# Editing a minibinder against a Bacteroidota DUF1569 protein

A lone phenylalanine, distant in sequence from the rest of the site, lies in a loop of the target, a DUF1569 domain-containing protein from Bacteroidota. The site also includes a helix rich in aliphatic side chains and loops bearing arginines and prolines. All structures and binding effects here are predictions from modelled interfaces, not measurements.

Target sequence: MSSIFNDQDKNELLRRIEKVAPSNPAVWGKMNVNQMLSHCSEGLKMTTGALTPRRVLFPINVLGRLLKNKVLGAGEFRRNSPTAPELTITDTRDFEQEKGRLIAAVNELYAKGEAGIKEEIHPFFGKMTQKEWGILNYKHLDHHLRQFGV

Starting binder, 63 residues: MPLSDAELLERLRAVLKVTLRMNDPDQIHIAKQMAAFILYGPTDDDEDAEERVERLVEEVARE

The predicted pose of the binder on its target:
């Protein structure tokens, strides 16, 4: 399984982020490229605990646990993946600023390392291991990069 | 043991029935997105998956 904590996988993601341009159209979904870059940066903050979205309430958490196995298993994220409201970006964003923020966030998370992750609970999936956070962050970035053709 | 498609749908419908009574638009929206992911997967058109989920929600609301 690919992980953002693996050097080759992290570098692959960074190379793909570098290819993102202001004019890239979304292959699916409603975000523009600037919103996607911001959304991905906010997603990485969940892993460090810098962003703590509200957990889903019963009975939705039952679905969240079932979904975790599908999301973290082999294969790609599905196009229509659930998004926490705190990660939904609706305002205008500066492309170069958001691209730089995402690159910095990836490098910062990588430098913290798998063993440095203290967050134990995902707002949708519940209990998470450090390894599972690494897999999730890779798959989340991969999904949105594909969404924009990179 | 993985759930069959029918078992998964049954659980999803039960969850939606309770969830639609919540006074919490964000929780309801998340549940709909989870439903779309679980039931329909990648499609050529994200609006088609959303439309199918809205039809399911209408069915559940009438039960």
């Amino acid at each position: 399984m690919s992980s953002i904590f693996n050097d080759q996988d992290k570098n692959e993601l960074l190379r793909r982020i570098e290819k993102v341009a202001p004019s890239n159209p979304a292959v699916w979904g409603k975000m523009n490229v600037n919103q996607m870059l911001s959304h991905c940066s906010e997603g990485l903050k969940m892993t460090t605990g810098a962003l703590t979205p509200r957990r889903v309430l019963f009975p939705i958490n039952v679905l969240g646990r079932l979904l975790k196995n599908k999301v973290l298993g082999a294969g790609e994220f599905r196009r229509n993946s659930p998004t926490a409201p705190e990660l939904t970006i609706t305002d205008t964003r500066d492309f170069e600023q958001e691209k730089g923020r995402l690159i910095a966030a990836v490098n910062e998370l990588y430098a913290k390392g798998e063993a440095g992750i203290k967050e134990e609970i995902h707002p949708f999936f519940g209990k998470m291991t450090q390894k599972e956070w690494g897999i999730l962050n890779y798959k989340h970035l991969d999904h949105h990069l594909r969404q924009f053709g990179v | 043991m993985p759930l069959s498609d029918a078992e998964l749908l049954e659980r999803l419908r039960a969850v939606l029935k309770v969830t639609l009574r919540m006074n919490d638009p964000d929780q309801i929206h998340i549940a709909k997105q989870m439903a779309a992911f679980i039931l329909y997967g990648p499609t050529d058109d994200d609006e088609d998956a959303e439309e199918r989920v809205e039809r399911l929600v209408e069915e559940v609301a009438r039960e």

The binder meets the site mainly through its first two helices and their adjoining loops. Each step edits the current lead, the best design so far, and is compared with it.

## Step 1: Phe37→Leu

Phe37→Leu is predicted to be strongly deleterious. The original ring, in binder helix 2, rests against the target's Leu67, Val71, Arg78 and Ser81. With leucine, the model cannot place the binder reliably, so there are no new contacts to interpret.

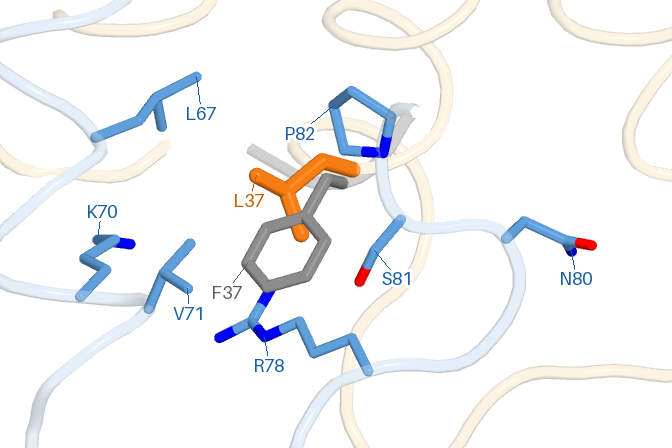
Phe37→Leu near target Leu67, Val71, Arg78 and Ser81, with the old side chain gray, the new one orange and target residues blue. The close-ups each come from a single predicted structure, whose polar contacts are dashed; some don't hold up in repeat predictions, and the text doesn't count them.

## Step 2: Leu12→Arg and Ala36→Ser

Together, Leu12→Arg and Ala36→Ser score far below the current lead. Leu12, in helix 1, touches the target's Leu63, whereas binder Ala36 has no consistent partner. No dependable binding mode emerges. A charge beside leucine is a plausible cause, but the pair cannot establish that.

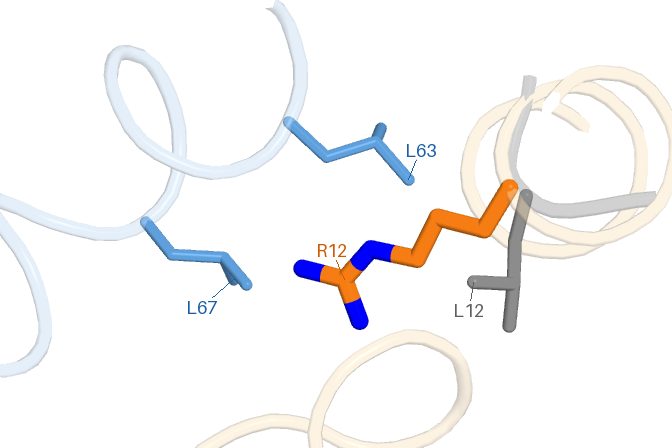
Leu12→Arg with target Leu63 and Leu67.

## Step 3: Leu12→Lys

Leu12→Lys brings a large predicted loss. The complex again becomes uncertain, this time from a single edit. Both positive residues tried here suggest that the target's Leu63 needs a nonpolar neighbour, since covering a charged group costs it favorable contact with water.

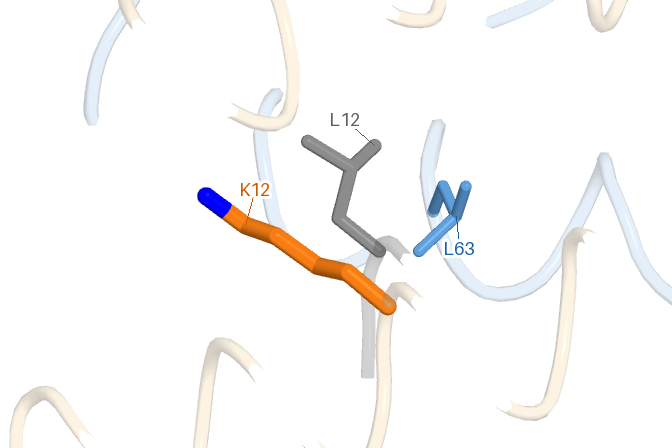
Leu12→Lys beside target Leu63.

## Step 4: Gln27→Ile

Gln27→Ile is expected to hurt. In helix 2, glutamine lies against the target's Val56, Leu57 and Ile60 and hydrogen-bonds to the Leu57 backbone. Isoleucine's side chain cannot make that bond, which may be why the model finds no settled arrangement.

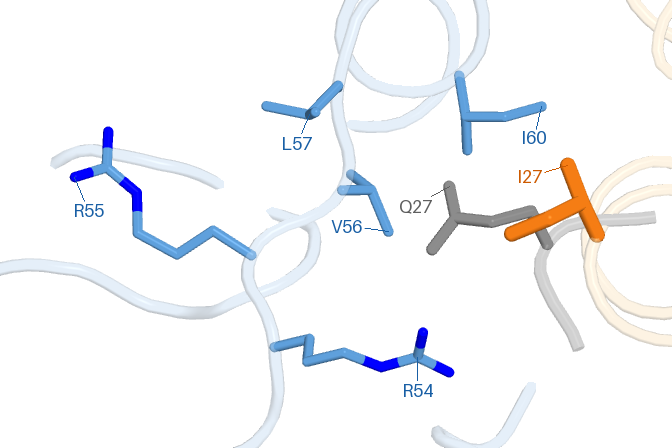
Gln27→Ile among target Val56, Leu57 and Ile60.

## Step 5: Phe37→Val

With Phe37→Val, the design is less likely to bind, by the model. Valine retains the target's Arg78 and reaches Pro82, but gives up Leu67, Val71 and Ser81. Binder Met34 also leaves target Gly64. In this background, the smaller residue seems to leave too much surface uncovered.

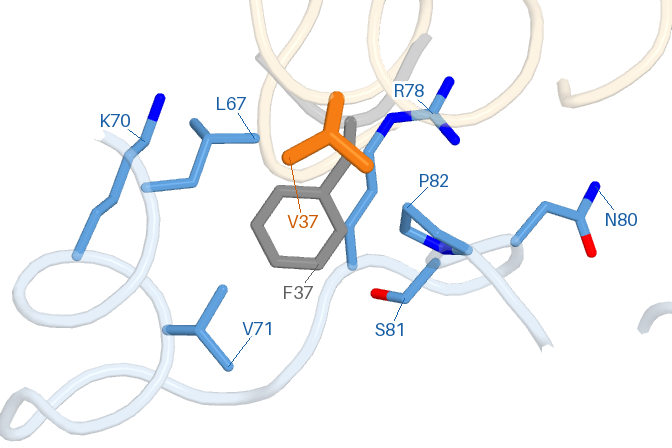
Phe37→Val with target Leu67, Val71, Arg78 and Pro82.

## Step 6: Arg11→Ile

Arg11→Ile is predicted to be beneficial. The arginine in helix 1 has no steady partner, while isoleucine grazes the target's Val62 and Leu66. It probably extends the hydrophobic interface at its edge, though such light contact may not explain the whole gain. This design becomes the current lead.

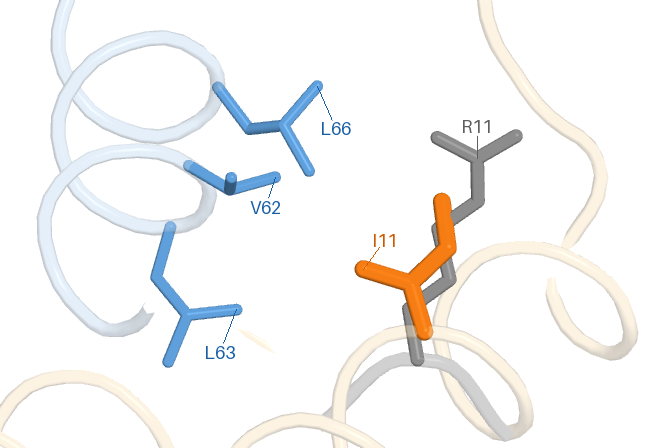
Arg11→Ile near target Val62, Leu63 and Leu66.

## Step 7: Pro42→Met

Pro42→Met is predicted to be neutral. The proline, in the loop after helix 2, touches the target's Arg78, but methionine finds no lasting partner. Binder Met22 loses target Leu57, and binder Asp46 loses target Asn80. These contacts appear dispensable, and the current lead stands.

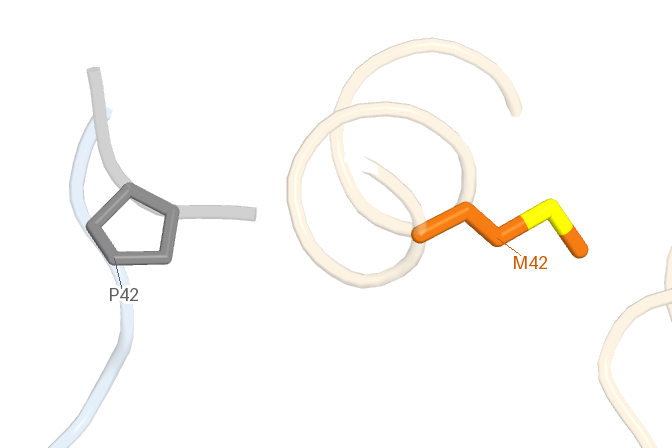
Pro42→Met, with the old binder laid onto the new pose and no target residue close enough to draw.

## Step 8: Gln27→Val and Pro42→Asp

The pair Gln27→Val and Pro42→Asp gives a predicted loss. Valine keeps only the target's Ile60, dropping Arg54, Val56, Leu57 and the backbone hydrogen bond. Aspartate merely brushes target Arg78, and binder Met22 and Ala31 also lose contacts. Step 4 makes valine the likelier cause, without isolating it.

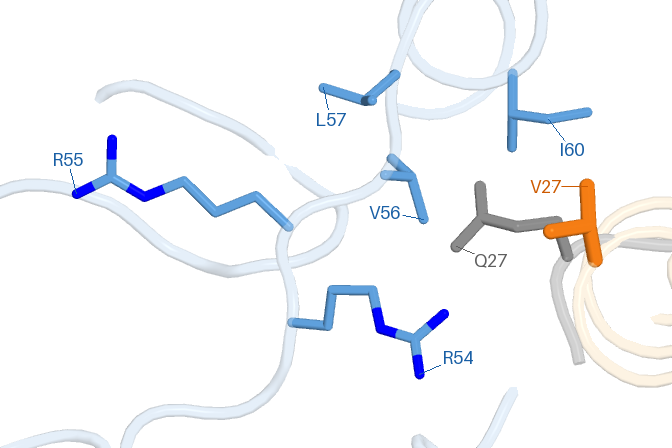
Gln27→Val with target Arg54, Val56, Leu57 and Ile60.

## Step 9: Tyr40→Gln

Tyr40→Gln is expected to help. At this loop position tyrosine only skims the target's Arg78, whereas glutamine settles against it. Binder Ile38 also gains target Lys70. A flexible polar side chain may suit this charged rim better than a bulky ring. The edit joins Ile11 in the current lead.

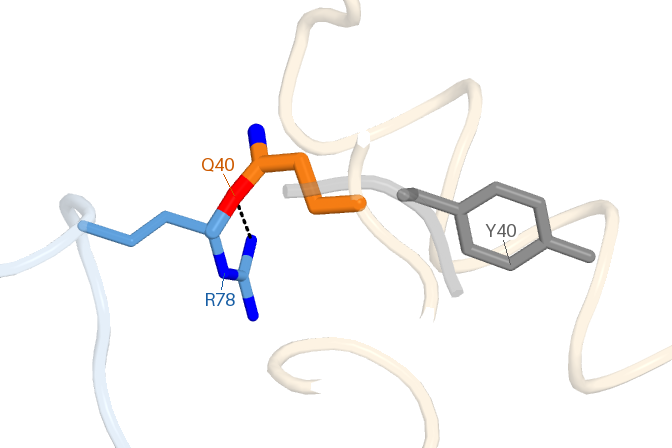
Tyr40→Gln beside target Arg78.

## Step 10: Ile30→Leu

Ile30→Leu scores far below the current lead. Leucine keeps this helix 2 position against the target's Phe124 and adds Val56 and Pro85. Elsewhere, binder Val15 gains target Ile60 and binder Asp26 forms a salt bridge with target Arg54. However, binder Leu12, Met22 and Gln27 lose target Leu63, Ile60 and Arg54, respectively. Moving the side chain's branch point may unsettle the wider fit, so added contacts need not mean improvement.

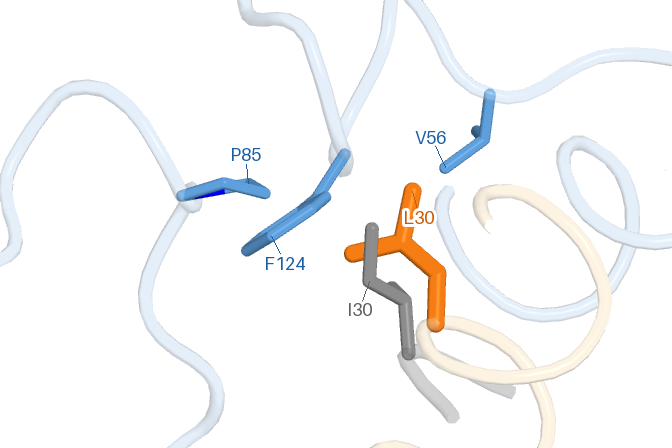
Ile30→Leu among target Val56, Pro85 and Phe124.

## Step 11: Gln27→Glu

Gln27→Glu is predicted to be deleterious. Glutamate retains only the target's Ile60, and the salt bridge from binder Asp24 to target Arg54 disappears, despite a new backbone bond from binder Gln40 to target Lys70. Glutamate resembles glutamine in shape but lacks the amide hydrogen-bond donor. So do isoleucine and valine, suggesting that this group anchors the binder to the target's loop.

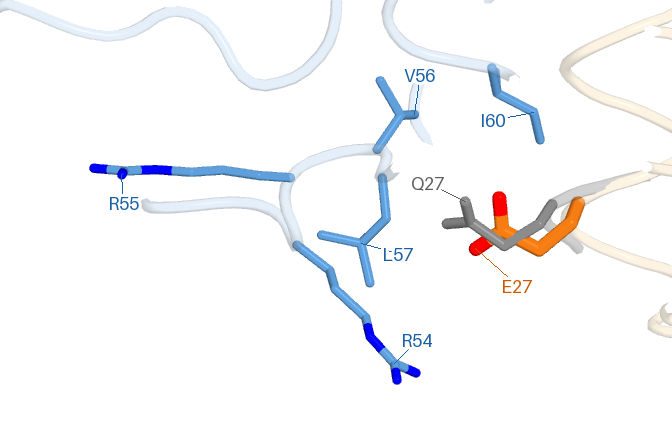
Gln27→Glu near target Arg54, Leu57 and Ile60.

## Step 12: Val18→Ile and Ile30→Leu

Combining Val18→Ile with Ile30→Leu produces a large predicted loss. Both positions keep their partners: residue 18, in helix 1, meets target Pro59, and residue 30 meets target Phe124. The surrounding contacts shift just as in step 10, so Leu30 probably accounts for the result.

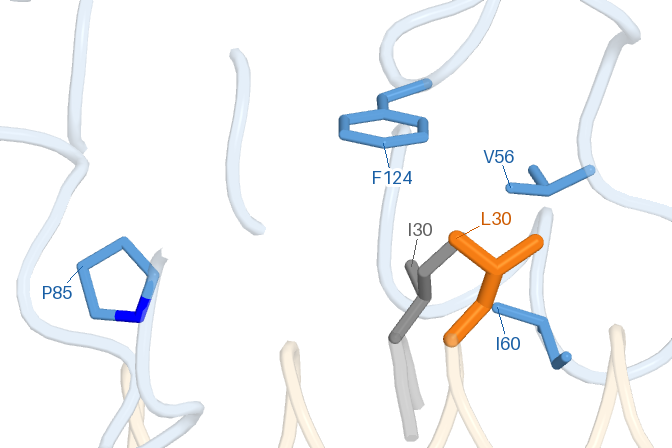
Ile30→Leu with target Val56, Ile60, Pro85 and Phe124.

## Step 13: Met34→Asn and Asp46→Trp

Met34→Asn with Asp46→Trp is expected to hurt badly. From helix 2, methionine spans the target's Ile60, Leu63, Gly64, Leu67, Pro82 and Phe124. Asparagine reaches only the last two. In helix 3, tryptophan touches target Asn80 but loses aspartate's hydrogen bond to it. A short polar residue in the hydrophobic centre is the likelier problem, though both edits may contribute.

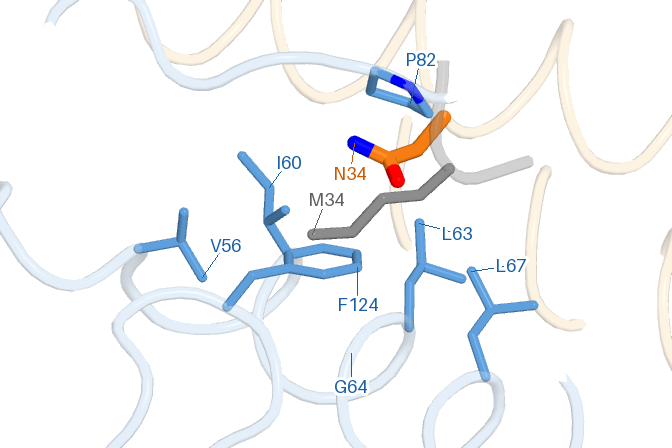
Met34→Asn among target Ile60, Leu63, Leu67, Pro82 and Phe124.

## Step 14: Phe37→Val

On the current lead, Phe37→Val is predicted to be neutral and is not adopted. Valine holds the target's Leu67 and Arg78 while releasing Lys70, Val71, Ser81 and Pro82. Binder Ile38 leaves target Lys70, whereas binder Gln40 gains a backbone bond to it. The contrast with step 5 suggests that Ile11 and Gln40 make the ring less necessary.

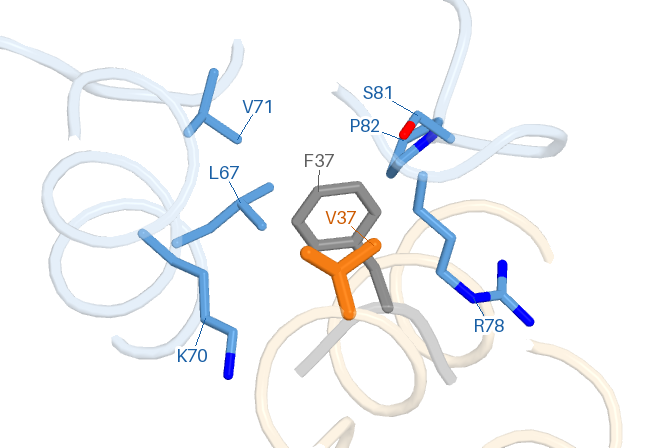
Phe37→Val with target Leu67, Lys70 and Arg78.

## Step 15: Gln33→Asn and Phe37→Met

Gln33→Asn plus Phe37→Met scores below the current lead. Residue 33, in helix 2, still meets the target's Pro82. Methionine keeps target Leu67, Ser81 and Pro82 but loses Lys70, Val71 and Arg78, while binder Met34 trades target Pro82 for Val56. Losing Arg78 may matter, but the two edits cannot be separated.

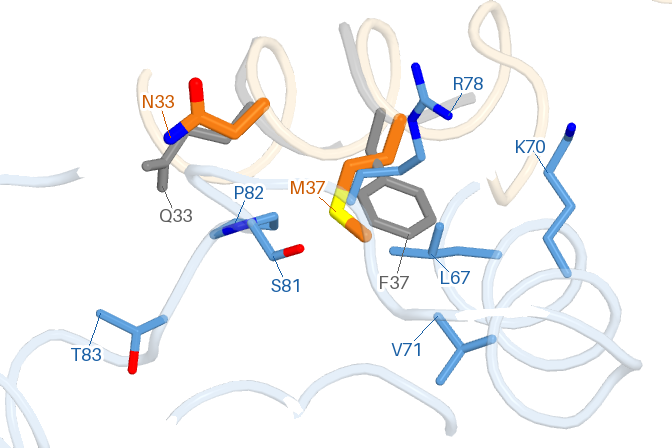
Phe37→Met and Gln33→Asn near target Leu67, Arg78 and Pro82.

## Step 16: Ile38→Ala and Asp46→His

Ile38→Ala and Asp46→His together make no appreciable predicted difference. Isoleucine, in helix 2, covers the target's Leu63, Leu66 and Lys70, whereas alanine just grazes Leu67. Histidine touches target Asn80 without the earlier hydrogen bond. The contacts do not explain this tolerance, and neither edit is kept.

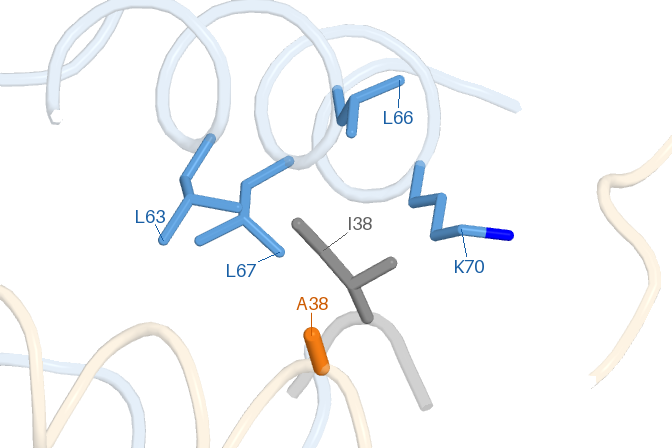
Ile38→Ala with target Leu63, Leu66, Leu67 and Lys70.

## Step 17: Met34→Ile

Met34→Ile makes the design far less likely to bind, by the model. Isoleucine retains the target's Leu63, Pro82 and Phe124 but misses Ile60, Gly64 and Leu67. New contacts from binder Leu8, Val15 and Gln33 accompany losses at Leu12, Met22 and Gln27. Hydrophobicity alone seems insufficient: like asparagine, isoleucine lacks methionine's long, flexible reach.

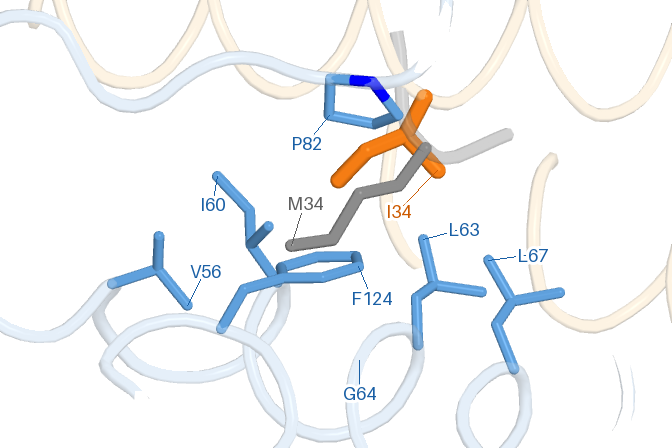
Met34→Ile among target Ile60, Leu63, Gly64, Leu67 and Phe124.

## Step 18: Leu12→Val and Phe37→Gln

Leu12→Val with Phe37→Gln yields a predicted gain. Valine stays nonpolar, with only light contact to the target's Leu63. Glutamine gives up target Lys70, Val71 and Pro82, keeps Leu67, Arg78 and Ser81, and adds a hydrogen bond to the Asn80 backbone. That bond may offset the lost ring, but neither edit is tested alone. Both enter the current lead.

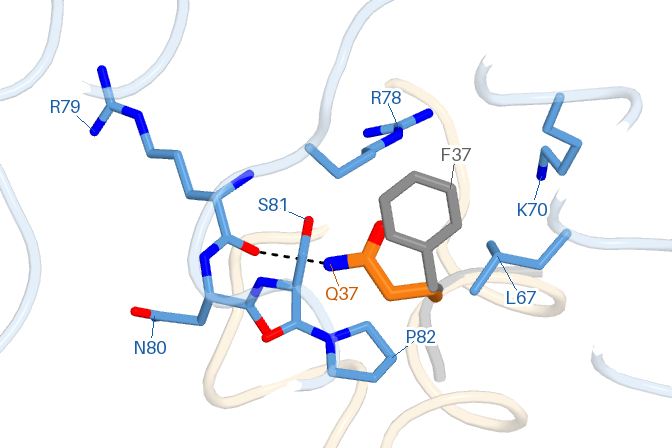
Phe37→Gln with target Leu67, Arg78, Asn80 and Ser81.

## Step 19: Pro42→Glu

Pro42→Glu scores level with the current lead and is set aside. Proline and glutamate both only brush the target's Arg78, and no salt bridge appears. An opposite charge nearby apparently offers little at this loop position.

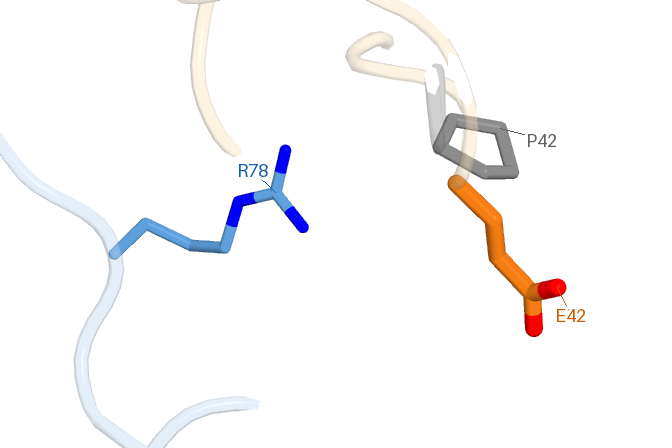
Pro42→Glu beside target Arg78.

## The final design

The best design is that of step 18, carrying Arg11→Ile, Leu12→Val, Phe37→Gln and Tyr40→Gln. It is predicted to bind far better than the start, with a confidently modelled interface.

Final binder: MPLSDAELLEIVRAVLKVTLRMNDPDQIHIAKQMAAQILQGPTDDDEDAEERVERLVEEVARE

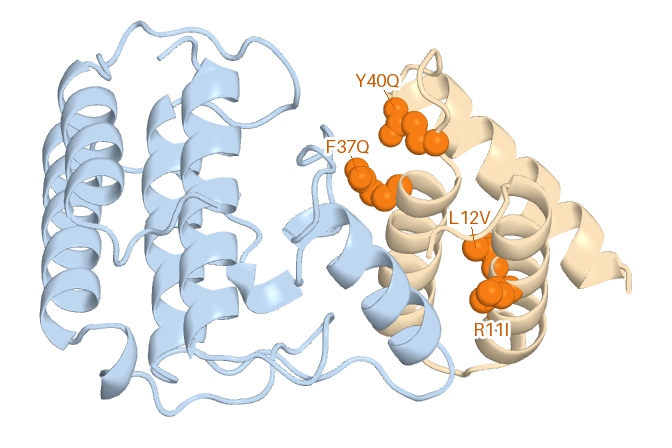
The final complex, with the target pale blue, the binder pale orange and side chains that differ from the start as orange spheres.

## What this target wants

The predictions favor a closely fitted hydrophobic centre. Binder Met34 reaches from the target's helix to Pro82 and Phe124, and binder Ile30 sits against target Val56 and Phe124. Helix 1 supports them with nonpolar residues: Val15, Val18 and Ile11, the last facing target Leu66.

On either side, the model favors neutral amides. Binder Gln27 bonds to the backbone of target Arg55 and Leu57, and binder Gln40 rests against target Arg78. Binder Gln37, favored in combination with Val12, bonds to the target's Asn80 backbone. Position 42 appears permissive.

The choices to avoid, by these predictions, are positive charge at binder position 12, loss of the amide at 27, leucine at 30 or 37, and shorter side chains at 34. Around the centre, even a swap between similar hydrophobic residues can be costly.